The binder covers a mixed surface on large ribosomal subunit protein uL6 from Aliarcobacter butzleri. Two strands and their adjoining loops present charged and polar side chains among nonpolar ones, and a neighboring helix extends the patch with greasy residues.

Target sequence: MSRIGKKPITIPAGIEVTVNGTLISVKKGNNVSTVETHGRVGIEVANGQVILTRNGDTKESSAFWGTYRALTANAINGLHEGFTKSLEINGVGYRATLKGDILELALGYSHPINYEIPKGLEITVEKNIVSVKGADKQQVGQAAAIIRGFRKPEPYKGKGVKYTDEKIIRKAGKTSKK

The starting design is an antibody Fv with heavy and light variable domains: VH: QVQLQESGPGLVAPSQSLSITCTVSGFSLTKHSVNWVRQPPGKGLEWLGMIYGDGDTSYNSALKSRLSISKDNSKSQVFLKMNSLHTDDTARYYCARLSSKGLGYWGQGTTLTVSS VL: DIVLTQSPASLSASVGETVTITCRASGNIRNFLAWYQQKQGKSPQLLVYYASKLADGVPSRFSGSGSGTQYSLKINSLQPDDFGSYYCQHSFMTPYTFGGGTKLEIK

Structure prediction before any mutation:
Amino acid sequence: MSRIGKKPITIPAGIEVTVNGTLISVKKGNNVSTVETHGRVGIEVANGQVILTRNGDTKESSAFWGTYRALTANAINGLHEGFTKSLEINGVGYRATLKGDILELALGYSHPINYEIPKGLEITVEKNIVSVKGADKQQVGQAAAIIRGFRKPEPYKGKGVKYTDEKIIRKAGKTSKK
Amino acid sequence: QVQLQESGPGLVAPSQSLSITCTVSGFSLTKHSVNWVRQPPGKGLEWLGMIYGDGDTSYNSALKSRLSISKDNSKSQVFLKMNSLHTDDTARYYCARLSSKGLGYWGQGTTLTVSS
Amino acid sequence: DIVLTQSPASLSASVGETVTITCRASGNIRNFLAWYQQKQGKSPQLLVYYASKLADGVPSRFSGSGSGTQYSLKINSLQPDDFGSYYCQHSFMTPYTFGGGTKLEIK
């Protein structure tokens, strides 16, 4: 059997996975995340694992399997470990300071920017690294994108806010993030 | 259950000082900022300043020489002090917590009259 | 300091009408713009945050829009309880500032 076609998802301790019809529910304490499969995959929860199976032999059924497996794994990992997106602040006099529920950013404007931290996110600052953590991958990504947008990286010296895994294009090209 | 409540002297003579207390419940002052806003009779809202979770402050540019905001985290109290009062300082004074996602929370306000 | 210019300063409208209030910022505030409603004798109440997101419990006939320096609050199907004053406020940089307010009167 192909590992791709039957790769199980391990359920970590403290995570409860239940299936109600076509809906997968992932729970940690009071936090719940769901995946609606619409009957496009078979779902089995046993022996501390979630197993998703193709409903048929078509290219479409294989694509559905990959999609819903990824969504289910992301739901489990989001509740268990959380998602993190990290930003690097580069520039003389640029800094980030955490002031309770506000991330203050000195980015060369006449005044510092106040970013009020959304509910469900945790932001930490170490030196020039800002890390955004949360259980919702899209919420984490959106917050990181907003923060990066306060001062996008400069092409020549790399001043500004960039994702830690972002490469800066030096030849006056645009900076891109995949 | 987030609540804020202002208490103050009500009536103060010109040239004296104002002290207003905001008592909060349902949240931690070390995690959330608190803002002060005033409203003169029949007029609009004016932001006075804020105190951050870490105790740093920011003030209205025109009033900062006369304003001081402080807090006692263990008593869940925020203090607004204003010196050198004059009749233009007559207003309703509010403390508020602007939420980062979700609900904004305001006290009911307390009226200060500067008269004589 | 970022100045918010709110217009109109006052308006009258009939129940069932749709009204729009505008708020212009003197600099880019990156959607960090909130709208408040204040009924006479009451504390302000948050209607909209981050330019377009409704606060909890706010009816969907209220909507916010805009970006950069131009923002609007729209009230569809105006009801008697909607009269009062409306304020925009930015939270991008300190000092925070309010618009001058709009008094909405029901005709």

Residues are numbered sequentially along each chain, without an antibody numbering scheme. Binder residues are marked heavy or light. Every structure and outcome here comes from a computer prediction, and none from an experiment.

At the start, heavy CDR-H1 hydrogen-bonds to target D101, CDR-H2 gathers around target K99, and CDR-H3 lies by target E116 and P118. The light chain covers target Y109 through Y115 and reaches the helix at F150. Each variant is built on and compared with the working design, the best one so far.

## Variant 1: heavy Y52L and G53Y

The interaction made by the heavy Y52L and G53Y variant is predicted to lose a great deal of strength against the starting design. In CDR-H2, heavy Y52 rests against target K99 and I102 and hydrogen-bonds to N114, while heavy G53 just grazes target K99 and G100.

The variant yields no reliable bound arrangement, so its new contacts are unknown. Leucine gives up the flat ring and its hydroxyl, and tyrosine adds bulk where glycine had no side chain. Either could be responsible, and both are dropped.

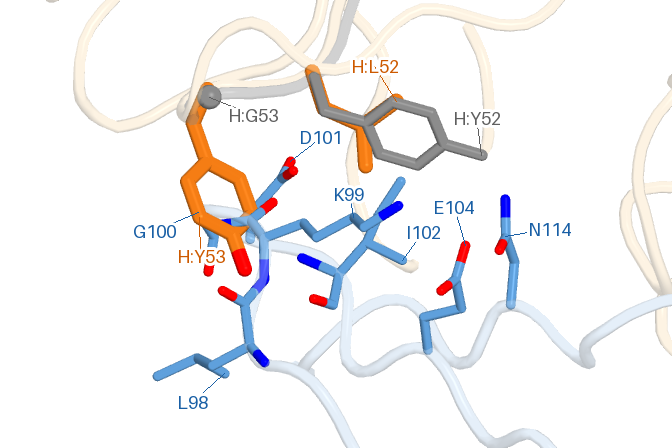
Heavy Y52L and G53Y are laid onto the earlier pose near target K99, G100, I102 and N114, with old side chains gray, new ones orange and target residues blue. Dashes in these pictures mark polar contacts in a single prediction; the discussion ignores those that don't recur across predictions.

## Variant 2: heavy K101N

Predicted binding after heavy K101N is better than that of the starting design. The CDR-H3 lysine leans on target P118, whereas the shorter asparagine only brushes P118 and E116. Heavy S100 loses its packing against target E116, and heavy S33 adds a hydrogen bond to target D101.

These contacts do not clearly explain the gain. One possibility is that a neutral side chain sits more comfortably near the positive target K119. The swap enters the working design.

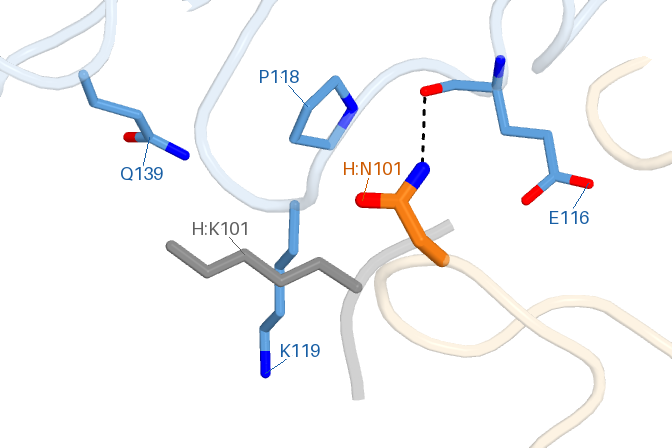
Heavy K101N is shown with target E116, P118, K119 and Q139.

## Variant 3: heavy L98D and S100A

For the heavy L98D and S100A variant, binding to the target probably deteriorates sharply. In the working design, heavy L98 in CDR-H3 lies against target E116, and nearby heavy S100 has no consistent contact.

No dependable pose emerges. Aspartate would put a negative charge beside a glutamate, which makes it the likelier culprit, but losing the serine hydroxyl could also disturb the loop. Neither swap is kept.

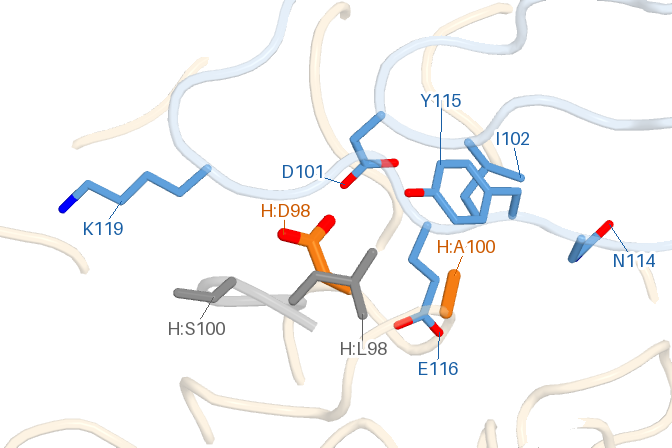
Heavy L98D and S100A are superimposed on the earlier pose near target D101, I102, Y115 and E116.

## Variant 4: heavy L98I

If heavy L98I is introduced, the expected verdict for binding is no change. Isoleucine keeps the contact with target E116 and also reaches I102. Elsewhere, heavy M50 meets target I102, heavy Y52 settles against target N114, and heavy H32 hydrogen-bonds to target D101.

An uncharged side chain of the same size seems to fill this spot equally well, and a longer list of contacts need not mean a better design. Leucine stays.

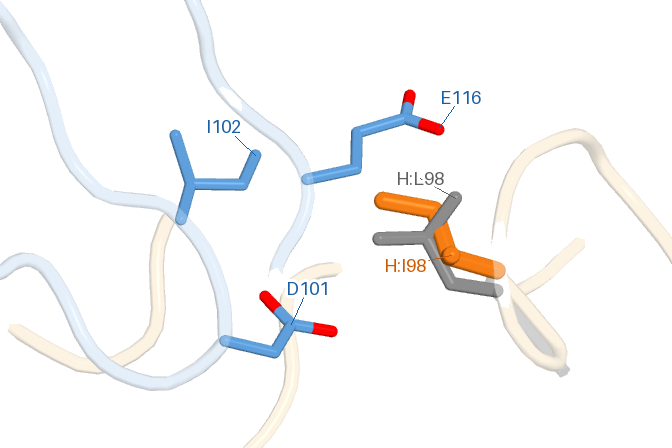
Heavy L98I is shown beside target D101, I102 and E116.

## Variant 5: heavy G102A and light F32I

Heavy G102A with light F32I gives no predicted change in affinity. The CDR-H3 glycine makes a backbone hydrogen bond to target E116, which alanine reduces to a glancing touch. In CDR-L1, light F32 spans target Y115, I146 and F150, while isoleucine reaches only F150.

Heavy S33 also loses its bonds to target D101, but heavy K31 and H32 gain contacts there, and light R30 bonds to target Y109. These shifts may offset the losses. The working design is unchanged.

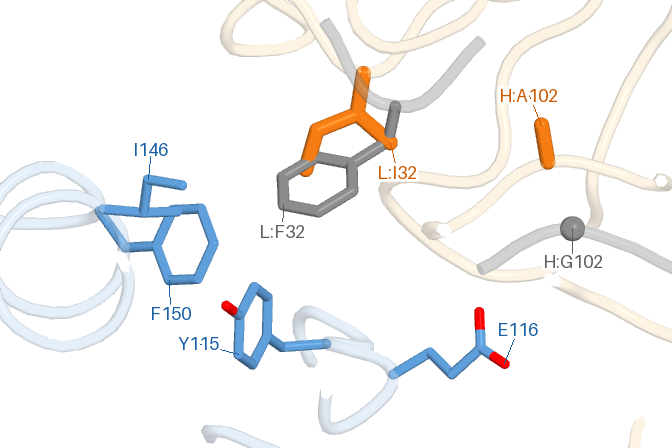
Light F32I and heavy G102A appear with target Y115, E116, I146 and F150.

## Variant 6: heavy K31Y and L98W

The interaction made by the heavy K31Y and L98W variant is modelled as weaker than that of the working design. Tyrosine in CDR-H1 retains the main-chain hydrogen bond to target D101 and adds packing against G100 and D101. Tryptophan contacts target E116, as leucine does.

The contacts alone do not account for the decline. Tryptophan may crowd CDR-H3, or removing lysine may cost some attraction to the acidic target D101. The two effects cannot be separated, and both swaps are discarded.

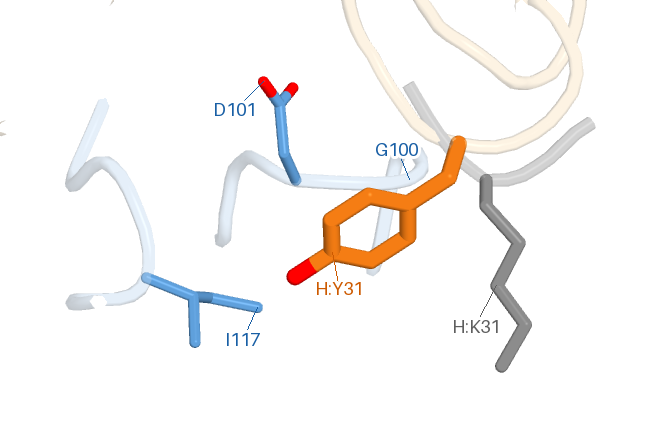
Heavy K31Y is shown with target G100, D101 and I117.

## Variant 7: light K53L

Computed binding after light K53L is on par with that of the working design. This CDR-L2 lysine only skims target Q142, and leucine makes no lasting contact. The position seems too peripheral for either charge or greasiness to matter, so lysine remains.

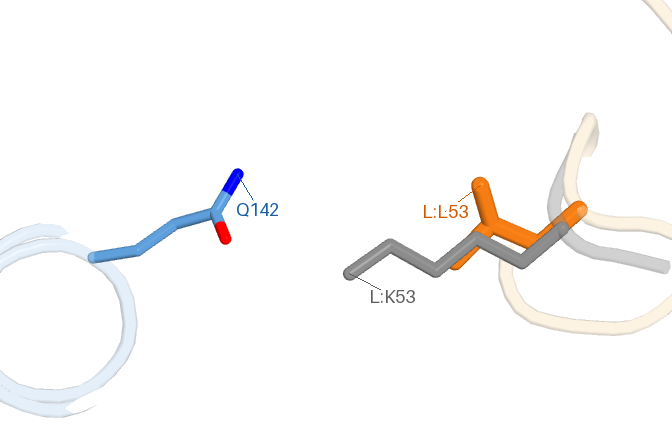
Light K53L is shown near target Q142.

## Variant 8: heavy Y52W

For the heavy Y52W variant, predicted binding deteriorates severely. Tyrosine fits against target K99 and I102 while bonding to N114, but with tryptophan the complex has no trustworthy pose.

Because this swap comes alone, it shows that heavy position 52 is sensitive. Being aromatic is evidently not enough, and the larger double ring probably does not fit the space. Tyrosine is retained.

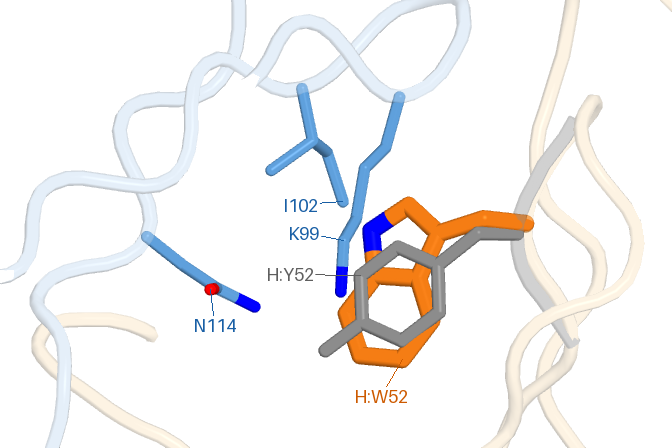
Heavy Y52W is placed on the earlier pose among target K99, I102 and N114.

## Variant 9: heavy D54N and light R30F

If heavy D54N and light R30F are introduced, the predicted verdict for binding is improvement. In CDR-H2, asparagine lies against target K99 just as aspartate does, and heavy D56 is no longer close to the like-charged target E104. In CDR-L1, arginine's hydrogen bond to the backbone of target G149 gives way to phenylalanine nestling against Y109 and F150.

Heavy H32 gains a bond to target D101 as heavy S33 loses one. Heavy Y52 adds packing with target N114, and light M93 leaves target I113.

A ring suits the aromatic patch, and a less acidic CDR-H2 may suit the neighborhood of target E104. Neither swap is tested alone, so the credit belongs to the pair, and both join the working design.

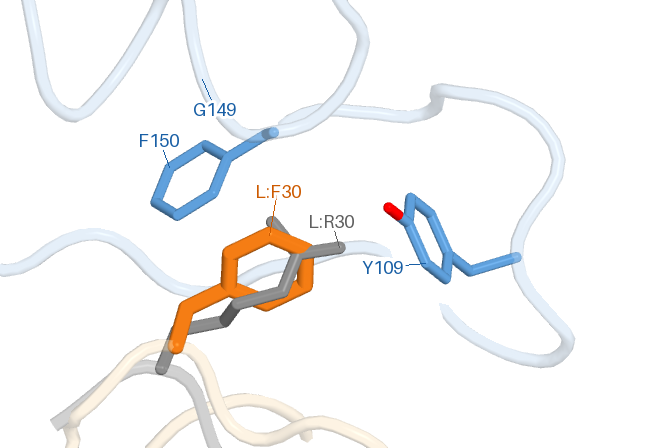
Light R30F is shown with target Y109, G149 and F150.

## Variant 10: light F32M

Light F32M brings no change in predicted affinity. Like the earlier isoleucine, methionine keeps target F150 but lets go of Y115 and I146. This suggests that a nonpolar side chain against F150 is sufficient here. Phenylalanine stays in place.

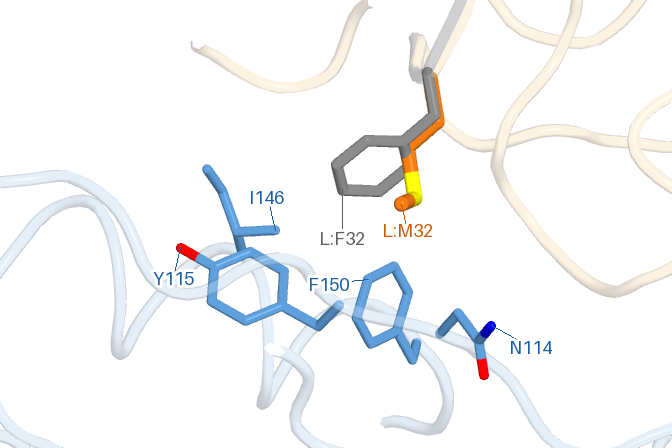
Light F32M is shown beside target N114, Y115, I146 and F150.

## Variant 11: heavy Y52F and light F92L

The interaction made by the heavy Y52F and light F92L variant is expected to keep the strength of the working design. Heavy F52 still fits against target K99, I102 and N114, though the hydroxyl's bond to N114 is gone. In CDR-L3, leucine preserves the packing with target I113 and F150 and the main-chain bond to N114. Heavy H32 adds packing against target D101.

Set beside the tryptophan result, this suggests that ring size matters more than the hydroxyl at heavy position 52. Neither swap is adopted.

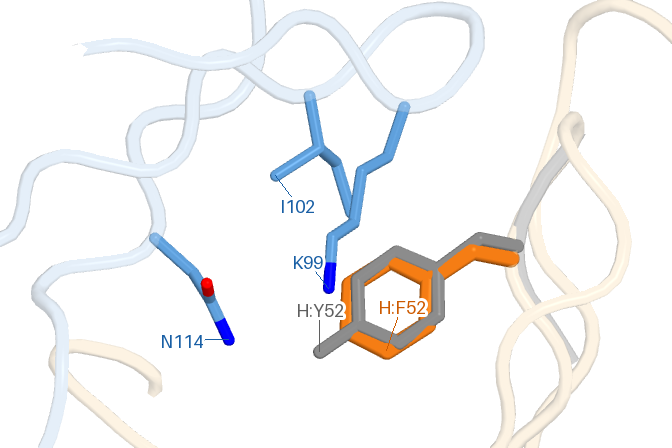
Heavy Y52F is shown among target K99, I102 and N114.

## Variant 12: light F92L

Modelled binding after light F92L alone matches that of the working design. This time leucine loses target F150 but holds I113, which light M93 also regains. The hydrogen bond to target N114 survives, as it uses only backbone atoms, and that may help explain the tolerance. The swap is not carried forward.

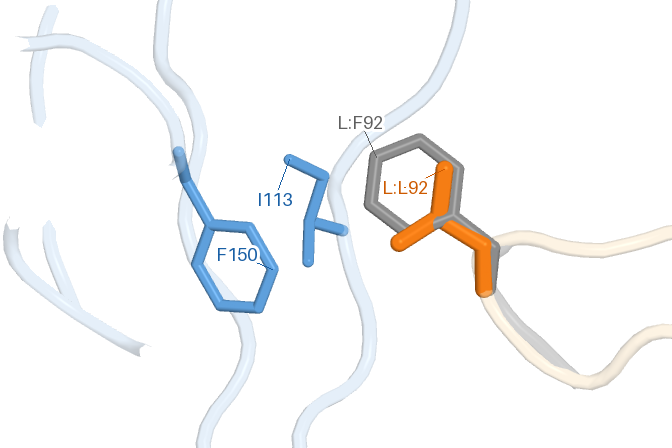
Light F92L is shown with target I113 and F150.

## Variant 13: heavy T30N

For the heavy T30N variant, binding probably persists unchanged. Both threonine and asparagine make only faint contact with target G100 from the edge of CDR-H1. Trading small polar residues at the rim appears to offer little, and threonine is kept.

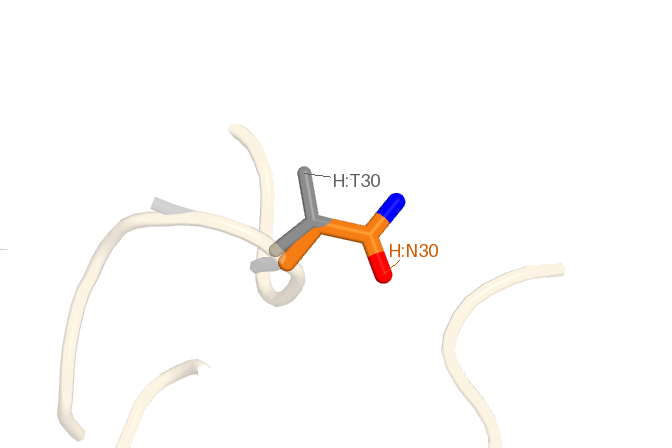
Heavy T30N is shown with no target residue close enough to be drawn.

## Variant 14: heavy S99L

If heavy S99L is introduced, the computed verdict for binding is no change. Leucine, like serine, merely grazes target E116, so its extra bulk finds nothing new to cover. Neighboring heavy S100 loses the backbone hydrogen bond it now makes to target E116, at no apparent cost. Serine remains.

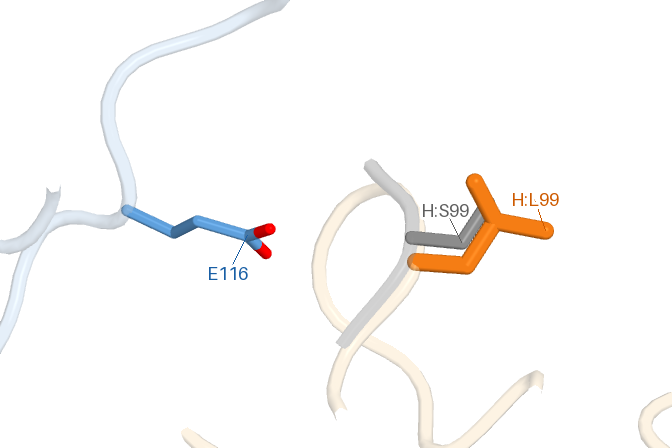
Heavy S99L is shown near target E116.

## Variant 15: heavy S100N and light F92L

Heavy S100N with light F92L leaves predicted affinity about the same. Asparagine preserves the backbone hydrogen bond to target E116, and heavy N101 gains a bond to that residue's main chain. Light L92 again keeps target I113 and N114 while releasing F150, and light M93 returns to target I113. These look like equivalent ways to cover the same surface, and neither swap is kept.

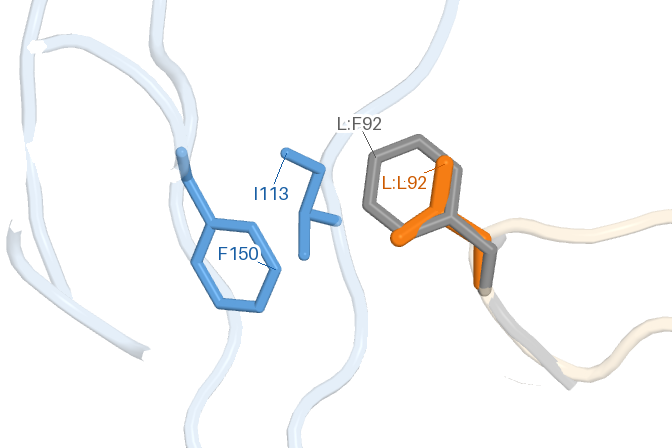
Light F92L is shown against target I113 and F150.

## What this target wants

The best design overall is variant 9, which carries heavy D54N, heavy K101N and light R30F: VH: QVQLQESGPGLVAPSQSLSITCTVSGFSLTKHSVNWVRQPPGKGLEWLGMIYGNGDTSYNSALKSRLSISKDNSKSQVFLKMNSLHTDDTARYYCARLSSNGLGYWGQGTTLTVSS VL: DIVLTQSPASLSASVGETVTITCRASGNIFNFLAWYQQKQGKSPQLLVYYASKLADGVPSRFSGSGSGTQYSLKINSLQPDDFGSYYCQHSFMTPYTFGGGTKLEIK

Its modelled interface is confident, and it is predicted to bind better than the starting design.

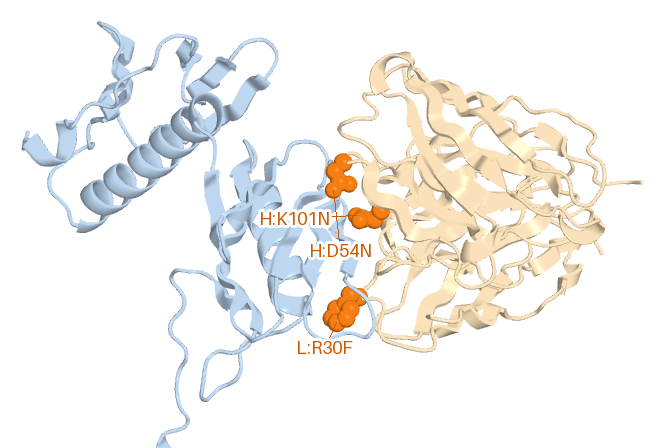
The whole final complex shows the target in pale blue, the binder in pale orange and the side chains that differ from the start as orange spheres.

On the heavy side, the predictions favor a single aromatic ring at position 52, against target K99, I102 and N114. Heavy D56 supplies a salt bridge to target K99, while heavy K31 and H32 hold target D101. Near target E116, they favor leucine or isoleucine at heavy 98 and asparagine over lysine at heavy 101.

On the light side, they favor nonpolar cover for target Y109, I113 and F150. That includes phenylalanine at light 30, supported only in combination with heavy N54. Light 32 and 92 accept aliphatic replacements, and the light 92 backbone and light Y96 hydrogen-bond to target N114.

The clearest thing to avoid is tryptophan at heavy 52. The predictions also disfavor the heavy pairs Y52L with G53Y, L98D with S100A, and K31Y with L98W, which suggests caution with added bulk in the heavy loops and with negative charge beside target E116. The swaps tried at heavy 30, heavy 99 and light 53 make little predicted difference.